The target was a TetR-family transcriptional regulator from Streptomycetaceae. The site was a helical surface, mostly in the C-terminal half of the chain, where small and hydrophobic residues lay among charged ones.

Target sequence: MPRVPQEHTDARRRQILDAARRCFAANGFHATSMQDLLGAMGISAGAFYRYFSGKDELITAIAEETIARSAEDLARYFAQEPLPPLPELLSGVPSAPIAPMLDDETQDVLLQIWSESMRSPRLRASIQVGFTRLLGLLTELMGRYRDRGELPPDADLAACARAVVGLIQGYVLQRSVFDLDDPAPFSDGLRTLLTPRPPA

The binder was a 118-residue nanobody, starting as: EVQLQASGGGLVQPGGSLRLSCAASGITGKILATSWYRQAPGKQREVVATIIIGGYTQYQDSVEGRFTISRDMAKNTVYLQMNSLKPEDTAVYFCNAFILDPGLTDYWGQGTQVTVSS

Structure prediction before any mutation:
């Protein structure tokens, strides 16, 4: 059979990843069989094995891609100009048009990735790289807010950034595990907590 | 042009120490994070240690307690102090800088070989 050109090979690999992500989002990493995957993709086992050695490699590839895309989308949101007041920035995260973080498929997969990292050193390292990169960006951003008077002059910027990541992670958990998928109550609560009270 | 120069590799006996340096030049943006990666023959490149702009550090489990990442902000240089070296630490070590420079970009240095052998 003729070999597929390099750019078509990348496109085929993309198609396999997309189909597998849908299957894993619907059924979970462990409940999805290779037969389920091959059926959903509409390809032979031989065609699949040209790109991946099996289910475990596929899970790892999807996880690494999901982490990278989510980090890029969050970075894009946090790099917005003009920089809004800090309460508006943070309360806007649940409603932001950051497609991978807000779609149900990605959030279901993210939760499974967190669980899988307990047994996969490679996956844990991927999560840690994404976390530290986001933390670096948010630490720089918190410095901008401090410099314009929205945080105390002596604020621990890395600690503030870490709390922000915790808020994002908490929203994903609530949406995925507790079916609290309306962003408005979470955003309203954040806005209330972060807005200074008027004088008595 | 951003350039990262990794140095300080060498041959050392088990239990020995080495100090790697990653010197950055041509920086026009903010270095948000600097990481050391390593790649052993036949293995994929893996992150070893990271330090971010605010000073937070993260280590791979297998090196925590033995390796220390630090930086000299005046010299734009990041160090990896490697103590209690083991044969499994043998690899080419690469530095990476994650830089905000209109966009977010990774820059990679050339590798430096670390060999731990009797």
């Amino acid at each position: 059979m003729p070999r597929v050109p390099q750019e078509h090979t990348d496109a085929r690999r993309r198609q396999i990843l997309d189909a597998a992500r849908r299957c894993f989002a619907a059924n979970g990493f462990h409940a999805t069989s290779m037969q389920d995957l091959l059926g959903a993709m509409g390809i032979s086992a031989g065609a699949f094995y040209r790109y991946f050695s099996g289910k475990d490699e596929l899970i790892t590839a999807i996880a690494e891609e999901t982490i990278a895309r989510s980090a890029e989308d969050l970075a894009r949101y946090f790099a917005q100009e003009p920089l809004p007041p800090l309460p508006e920035l943070l309360s806007g995260v649940p409603s932001a048009p950051i497609a991978p973080m807000l779609d149900d498929e990605t959030q279901d997969v993210l939760l499974q990735i967190w669980s899988e990292s307990m047994r996969s050193p490679r996956l844990r390292a991927s999560i840690q790289v994404g976390f530290t990169r986001l933390l670096g960006l948010l630490t720089e951003l918190m410095g901008r807010y401090r410099d314009r008077g929205e945080l105390p002059p002596d604020a621990d910027l890395a600690a503030c950034a870490r709390a922000v990541v915790g808020l994002i992670q908490g929203y994903v958990l609530q949406r995925s595990v507790f079916d609290l998928d309306d962003p408005a109550p979470f955003s309203d609560g954040l806005r209330t907590l972060l807005t200074p009270r008027p004088p008595a | 042009e951003v350039q990262l120069q990794a140095s300080g590799g060498g041959l050392v006996q088990p239990g020995g120490s080495l100090r790697l340096s990653c010197a950055a030049s041509g920086i026009t943006g903010k270095i948000l994070a600097t990481s050391w990666y390593r790649q052993a023959p036949g293995k994929q490149r893996e992150v070893v240690a990271t330090i971010i702009i605010g000073g937070y550090t993260q280590y791979q489990d297998s090196v925590e307690g033995r390796f220390t990442i630090s930086r000299d902000m005046a010299k734009n240089t990041v160090y990896l102090q490697m103590n209690s070296l083991k044969p499994e630490d043998t690899a080419v070590y690469f530095c990476n800088a994650f830089i905000l420079d209109p966009g977010l970009t990774d820059y990679w240095g050339q590798g430096t070989q670390v060999t731990v052998s009797s």

All structures and binding outcomes here were computed predictions, and none was measured in an assay. Numbering is sequential along each chain, not by an antibody scheme, and residues are the binder's unless labelled as the target's. Each step was built on the best design so far, the incumbent.

## Step 1: I53S+F98D

I53 in CDR2 rested on target G136 and T139, and F98 in CDR3 lay against target R133. In the prediction, I53S+F98D seemed to hurt badly. No reliable binding mode emerged, perhaps because two hydrophobic contacts had been traded for small polar groups. The starting design stayed.

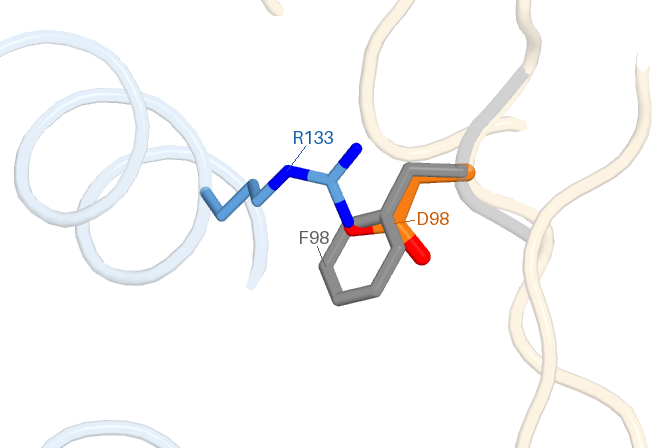
F98D overlaid on the earlier pose near target R133, with the old side chain gray, the new one orange and target residues blue. Each close-up shows one of several predicted models, with close polar atoms joined by dashes; the text goes by what most predictions agree on, which may be fewer bonds.

## Step 2: K30R

K30 in CDR1 touched target E140. The predicted verdict on K30R was an improved binder, and it became the incumbent. Arginine kept the contact and added a salt bridge, probably because its broad guanidinium group met the carboxylate more readily than lysine's amine did.

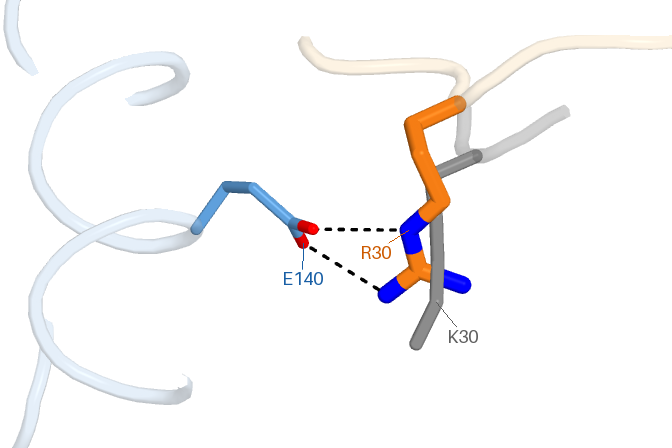
K30R beside target E140.

## Step 3: I53T+L100P

I53 covered target G136 and T139, while L100 in CDR3 only grazed target L137 and R144. All told, I53T+L100P was predicted to bind far more weakly and was dropped. The binder could not be placed with confidence. Threonine may have weakened the packing, or proline may have distorted CDR3.

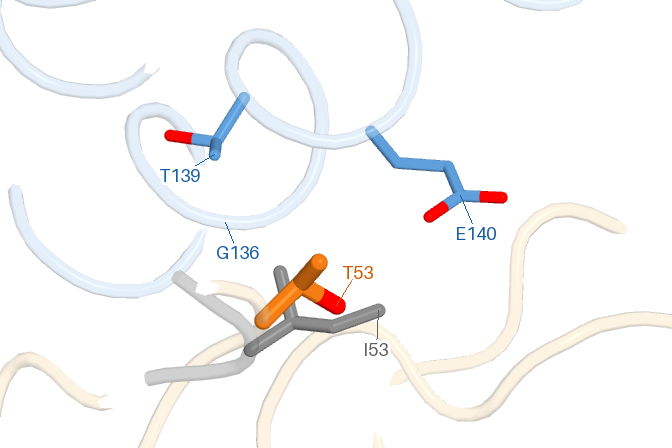
I53T with target G136, T139 and E140.

## Step 4: A33V+Q58T

A33 in CDR1 had no consistent target contact, and Q58 in CDR2 leaned on target T132. With A33V+Q58T in the sequence, predicted affinity was higher, so both changes were carried forward.

V33 brushed target T132, R133 and G136, T58 only skimmed target T132, and the unchanged T50 now pressed against that same threonine. The two compact, branched side chains may have let this face settle better on the helix, though neither was tested alone.

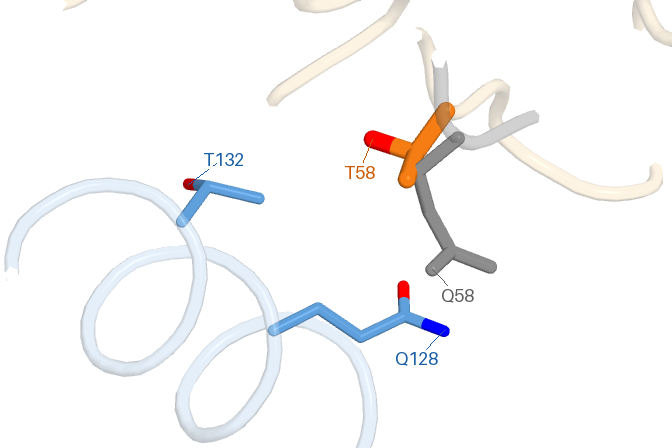
Q58T with target Q128 and T132.

## Step 5: I52L+F98I

I52 in CDR2 sat against target T132, L135 and G136, and F98 against target R133. Set against the incumbent, I52L+F98I was far inferior in predicted binding and was discarded. It gave no dependable complex. Moving the branch point at 52 could have spoiled the fit, as could losing a flat ring beside the target arginine.

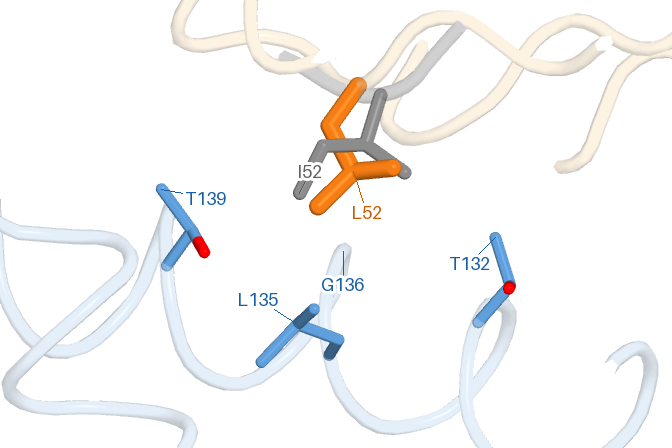
I52L with target T132, L135, G136 and T139.

## Step 6: L32Y+L104F

L32 in CDR1 nestled among target G136, L137 and E140, and L104 in CDR3 touched target A75. L32Y+L104F appeared to do great harm to modelled binding, and the incumbent stood. The docking was too uncertain to read contacts from. A glycine leaves a shallow hollow on a helix, which here may have suited leucine better than a bulky tyrosine, although L104F could also have contributed.

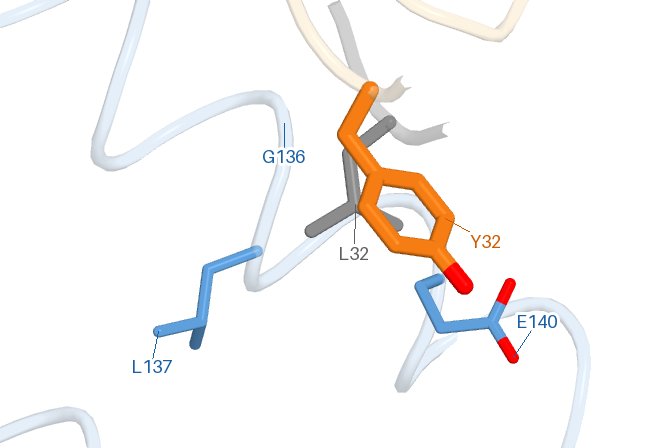
L32Y with target G136, L137 and E140.

## Step 7: I52T+L104F

I52 spanned target T132, L135 and G136, while L104 met target A75. The computed verdict on I52T+L104F was a severely impaired binder, which was not kept.

T52 held only target T132, and T50 lost its contact there. F104 reached target A79 as well as A75, V33 gained target R133, and Y56 gained target T132. These additions apparently could not offset the lost hydrophobic cover at 52, though the phenylalanine may have had its own cost.

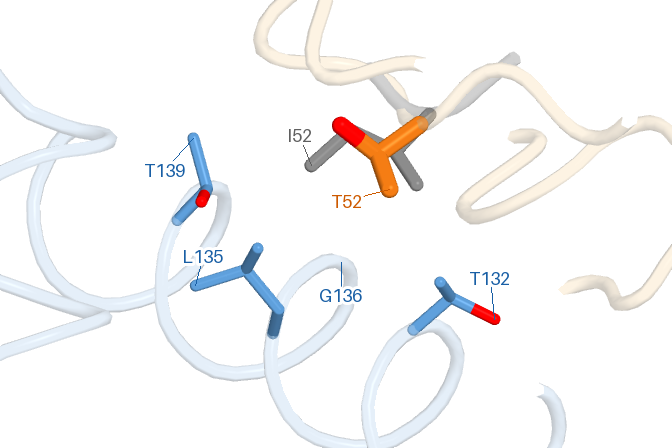
I52T with target T132, L135, G136 and T139.

## Step 8: R30Y+D106Q

R30 formed a salt bridge with target E140, and D106 in CDR3 formed another with target R133. Overall, R30Y+D106Q was expected to bind much more weakly and was set aside. No trustworthy arrangement was found, plausibly because neutral side chains could sustain neither charge pair.

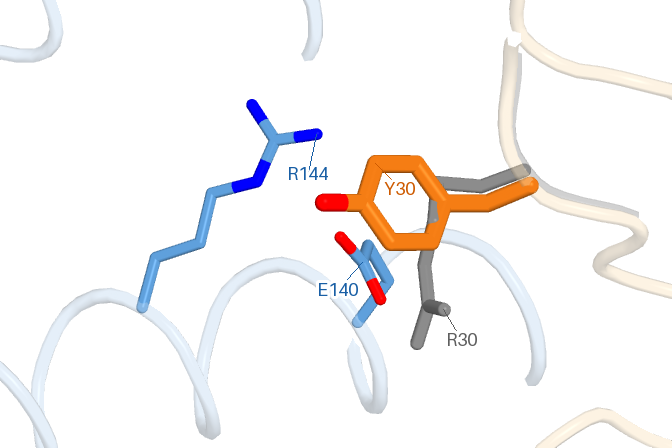
R30Y overlaid on the earlier pose near target E140 and R144.

## Step 9: L32Y+N96Q

L32 contacted target G136, L137 and E140, and N96 in CDR3 lightly brushed target R133. Once L32Y+N96Q was in, predicted affinity was far lower, so the incumbent remained. The complex was again poorly defined. Suspicion fell on the tyrosine shared with step 6, but neither step isolated it.

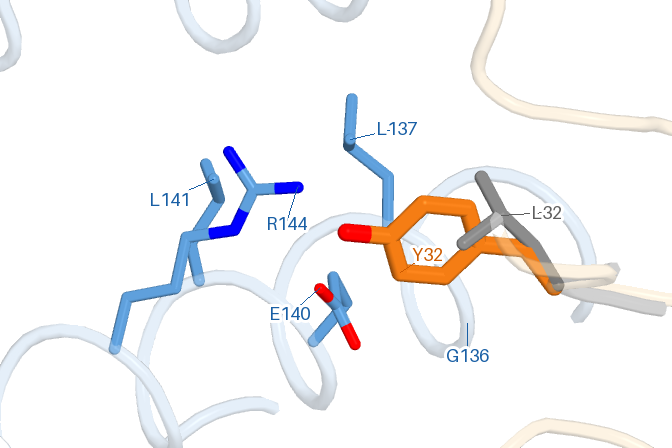
L32Y overlaid on the earlier pose near target G136, L137, E140, L141 and R144.

## Step 10: T58I+F98E

T58 made glancing contact with target T132, and F98 lay along target R133. Compared with the incumbent, T58I+F98E had far poorer modelled binding and was rejected. It found no convincing placement. As in step 1, offering the arginine an acid at 98 did not pay, which suggested that the ring's packing mattered more, though both variants carried a second change.

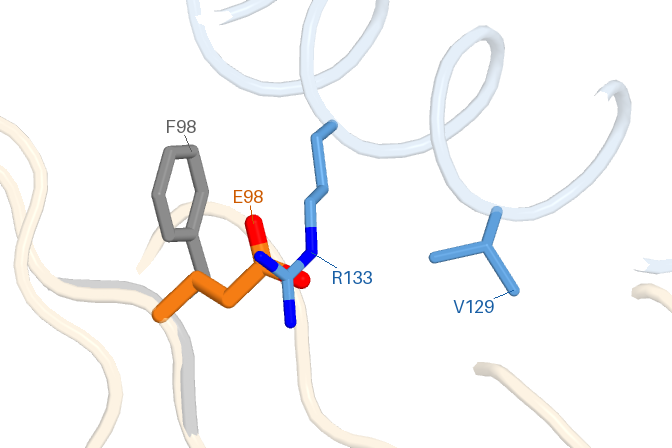
F98E overlaid on the earlier pose near target V129 and R133.

## Step 11: D106Q

D106 was the charge partner of target R133. D106Q alone seemed to hurt predicted binding severely and was not retained. No reliable complex remained. Glutamine can hydrogen bond but is longer and uncharged, so the lost salt bridge was the likely cause. This change could also have accounted for step 8 without any harm from R30Y.

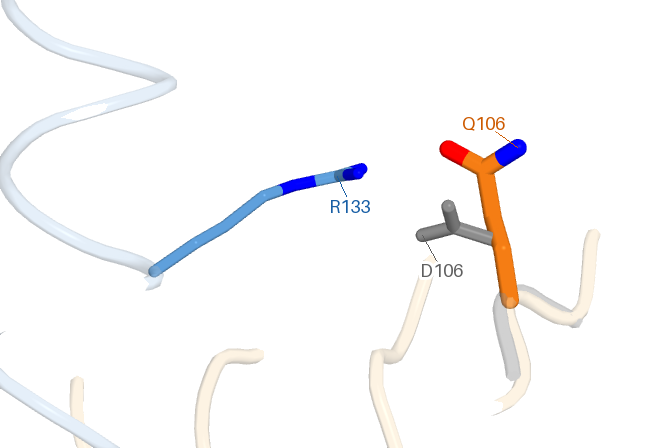
D106Q overlaid on the earlier pose near target R133.

## Step 12: L32A+I52L

L32 and I52 shared target G136, the former also touching target L137 and E140, the latter target T132 and L135. The predicted verdict on L32A+I52L was a greatly impaired binder, and it was dropped.

A32 retained only target G136, while L52 kept isoleucine's partners. I53 shifted from target G136 to E140, Y56 lost target L135, V33 gained target T132, and F98 gained target L137. The gap left by alanine may have reseated the interface unfavorably, though leucine's shape at 52 could not be cleared of blame.

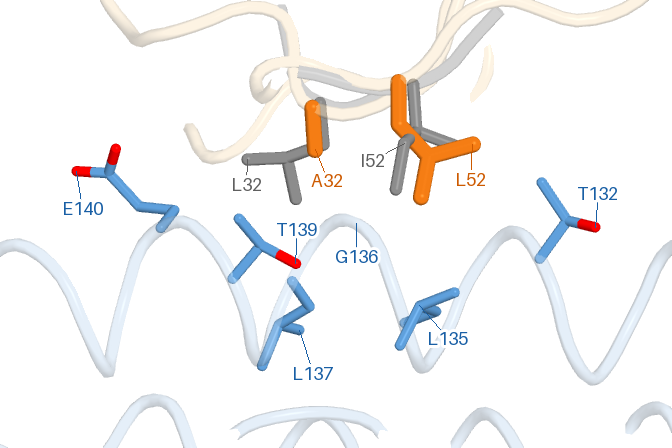
L32A+I52L with target T132, L135, G136, L137, T139 and E140.

## Step 13: I52P

I52 lay across target T132, L135 and G136. All told, I52P was predicted to bind far more weakly, leaving the incumbent in place. Proline lost target L135 and merely grazed target T132 and G136. Its ring probably filled the space poorly and may have strained the CDR2 backbone.

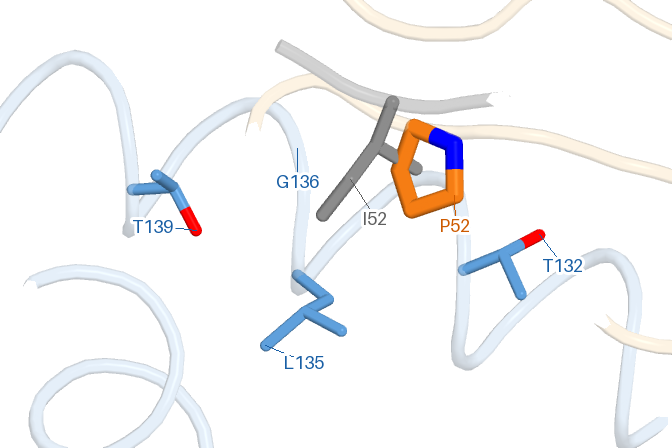
I52P with target T132, L135, G136 and T139.

## Step 14: T50A+I52V

In CDR2, T50 touched target T132, and I52 touched target T132, L135 and G136. With T50A+I52V in place, computed affinity was higher, making this the incumbent.

A50 had no steady contact, and V52 kept target T132 and L135. V33 and Y56 now packed against target T132, and T58 hydrogen bonded to target Q128. Trimming both side chains may have let their neighbors close in, while valine preserved the hydrophobic, beta-branched character at 52. The credit belonged to the pair.

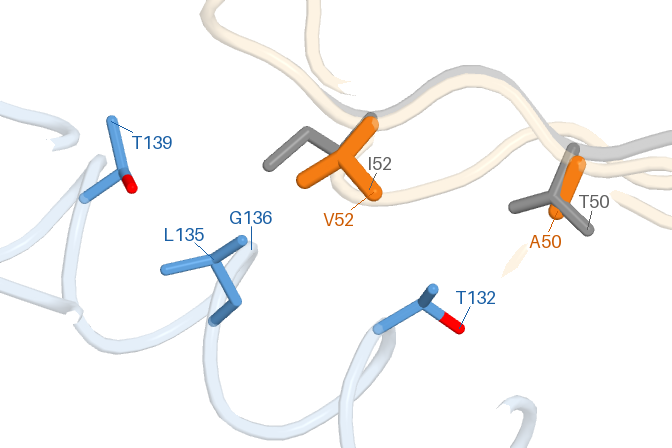
T50A+I52V with target T132, L135, G136 and T139.

## Step 15: L32W+I53V

L32 sat on target G136, L137 and E140, and I53 on target G136 and T139. Next to the incumbent, L32W+I53V was far inferior in predicted binding and was discarded. Its position on the target was unresolved. Tryptophan was plausibly too large for the hollow, and shortening I53 may have cost packing too.

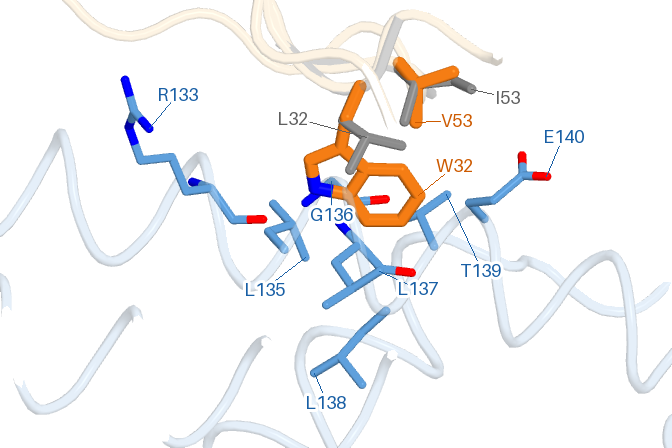
L32W+I53V overlaid on the earlier pose near target G136, L137, T139 and E140.

## Step 16: R30K+T58M

R30 paired with target E140, while T58 hydrogen bonded to target Q128 and touched target T132. R30K+T58M seemed to do essentially nothing to predicted binding, so the incumbent stayed.

K30 touched target E140 without the salt bridge, and M58 rested on target Q128 without the hydrogen bond. Given step 2, methionine may have offset the loss at 30, or the bridge may have mattered less by now. The contacts did not settle which.

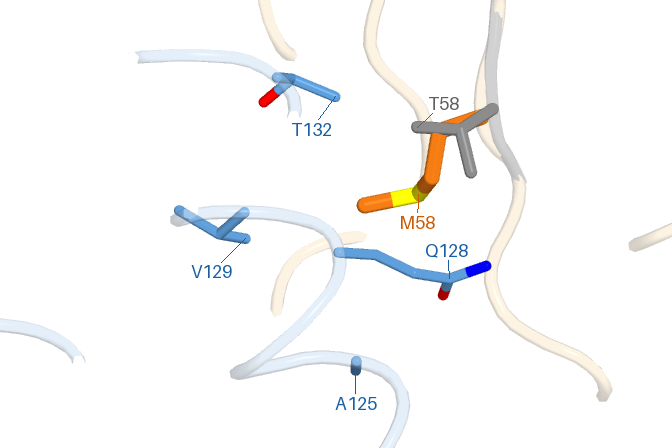
T58M with target A125, Q128, V129 and T132.

## Step 17: L32G+V52L

L32 covered target G136, L137 and E140, and V52 covered target T132 and L135. The modelled verdict on L32G+V52L was a badly impaired binder, which was not kept. No credible binding mode emerged. Glycine removed the side chain at 32 and may have loosened CDR1, while leucine at 52 may have crowded the helix.

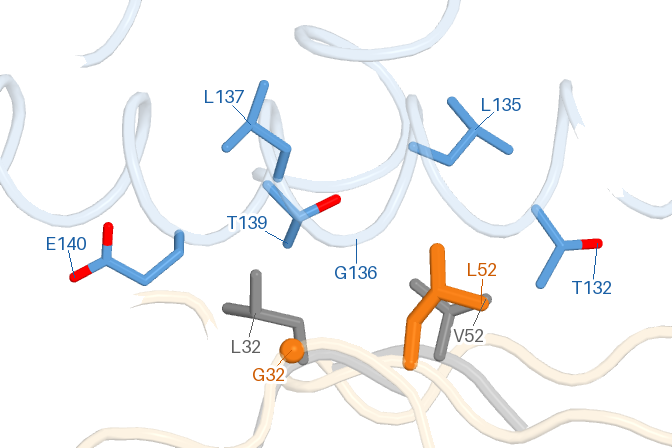
L32G+V52L with target T132, L135, G136, L137, T139 and E140.

## The resulting design

The overall best came from step 14 and carried K30R+A33V+T50A+I52V+Q58T. It was predicted to bind far better than the start, with a confidently modelled interface.

Final sequence: EVQLQASGGGLVQPGGSLRLSCAASGITGRILVTSWYRQAPGKQREVVAAIVIGGYTTYQDSVEGRFTISRDMAKNTVYLQMNSLKPEDTAVYFCNAFILDPGLTDYWGQGTQVTVSS

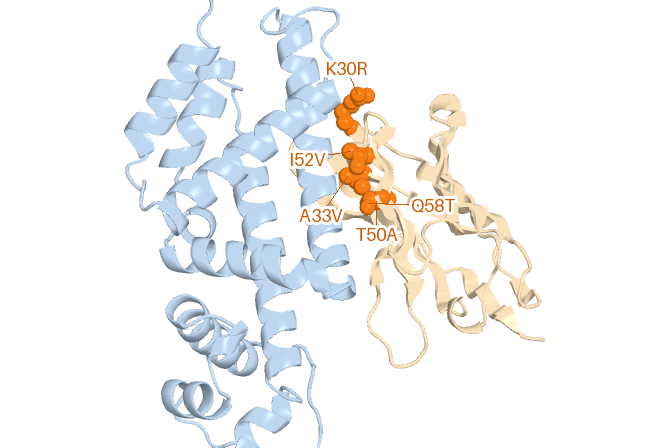
The whole final complex, with the target pale blue, the binder pale orange and side chains that differ from the start as orange spheres.

The predictions favored close hydrophobic cover of the target helix from F131 to E140. That meant leucine at 32, a nonpolar beta-branched residue at 52, isoleucine at 53 and the ring of Y56, with compact residues at 33, 50 and 58 nearby. Position 58 also appeared to tolerate methionine.

Around that patch, they favored aspartate at 106 and phenylalanine at 98 against target R133 and, less strictly, arginine at 30 against target E140. L104 covered target A75 and L137. Framework residues Q44, V47 and D61 met target R122, V129 and R124 respectively, but like Y56 they were never varied.

The clearest changes to avoid were D106Q and I52P, each tested alone. Aromatic or tiny residues at 32, leucine or threonine at 52, smaller residues at 53, acids or isoleucine at 98, and phenylalanine at 104 were also disfavored, but only in paired changes, so those warnings are less certain.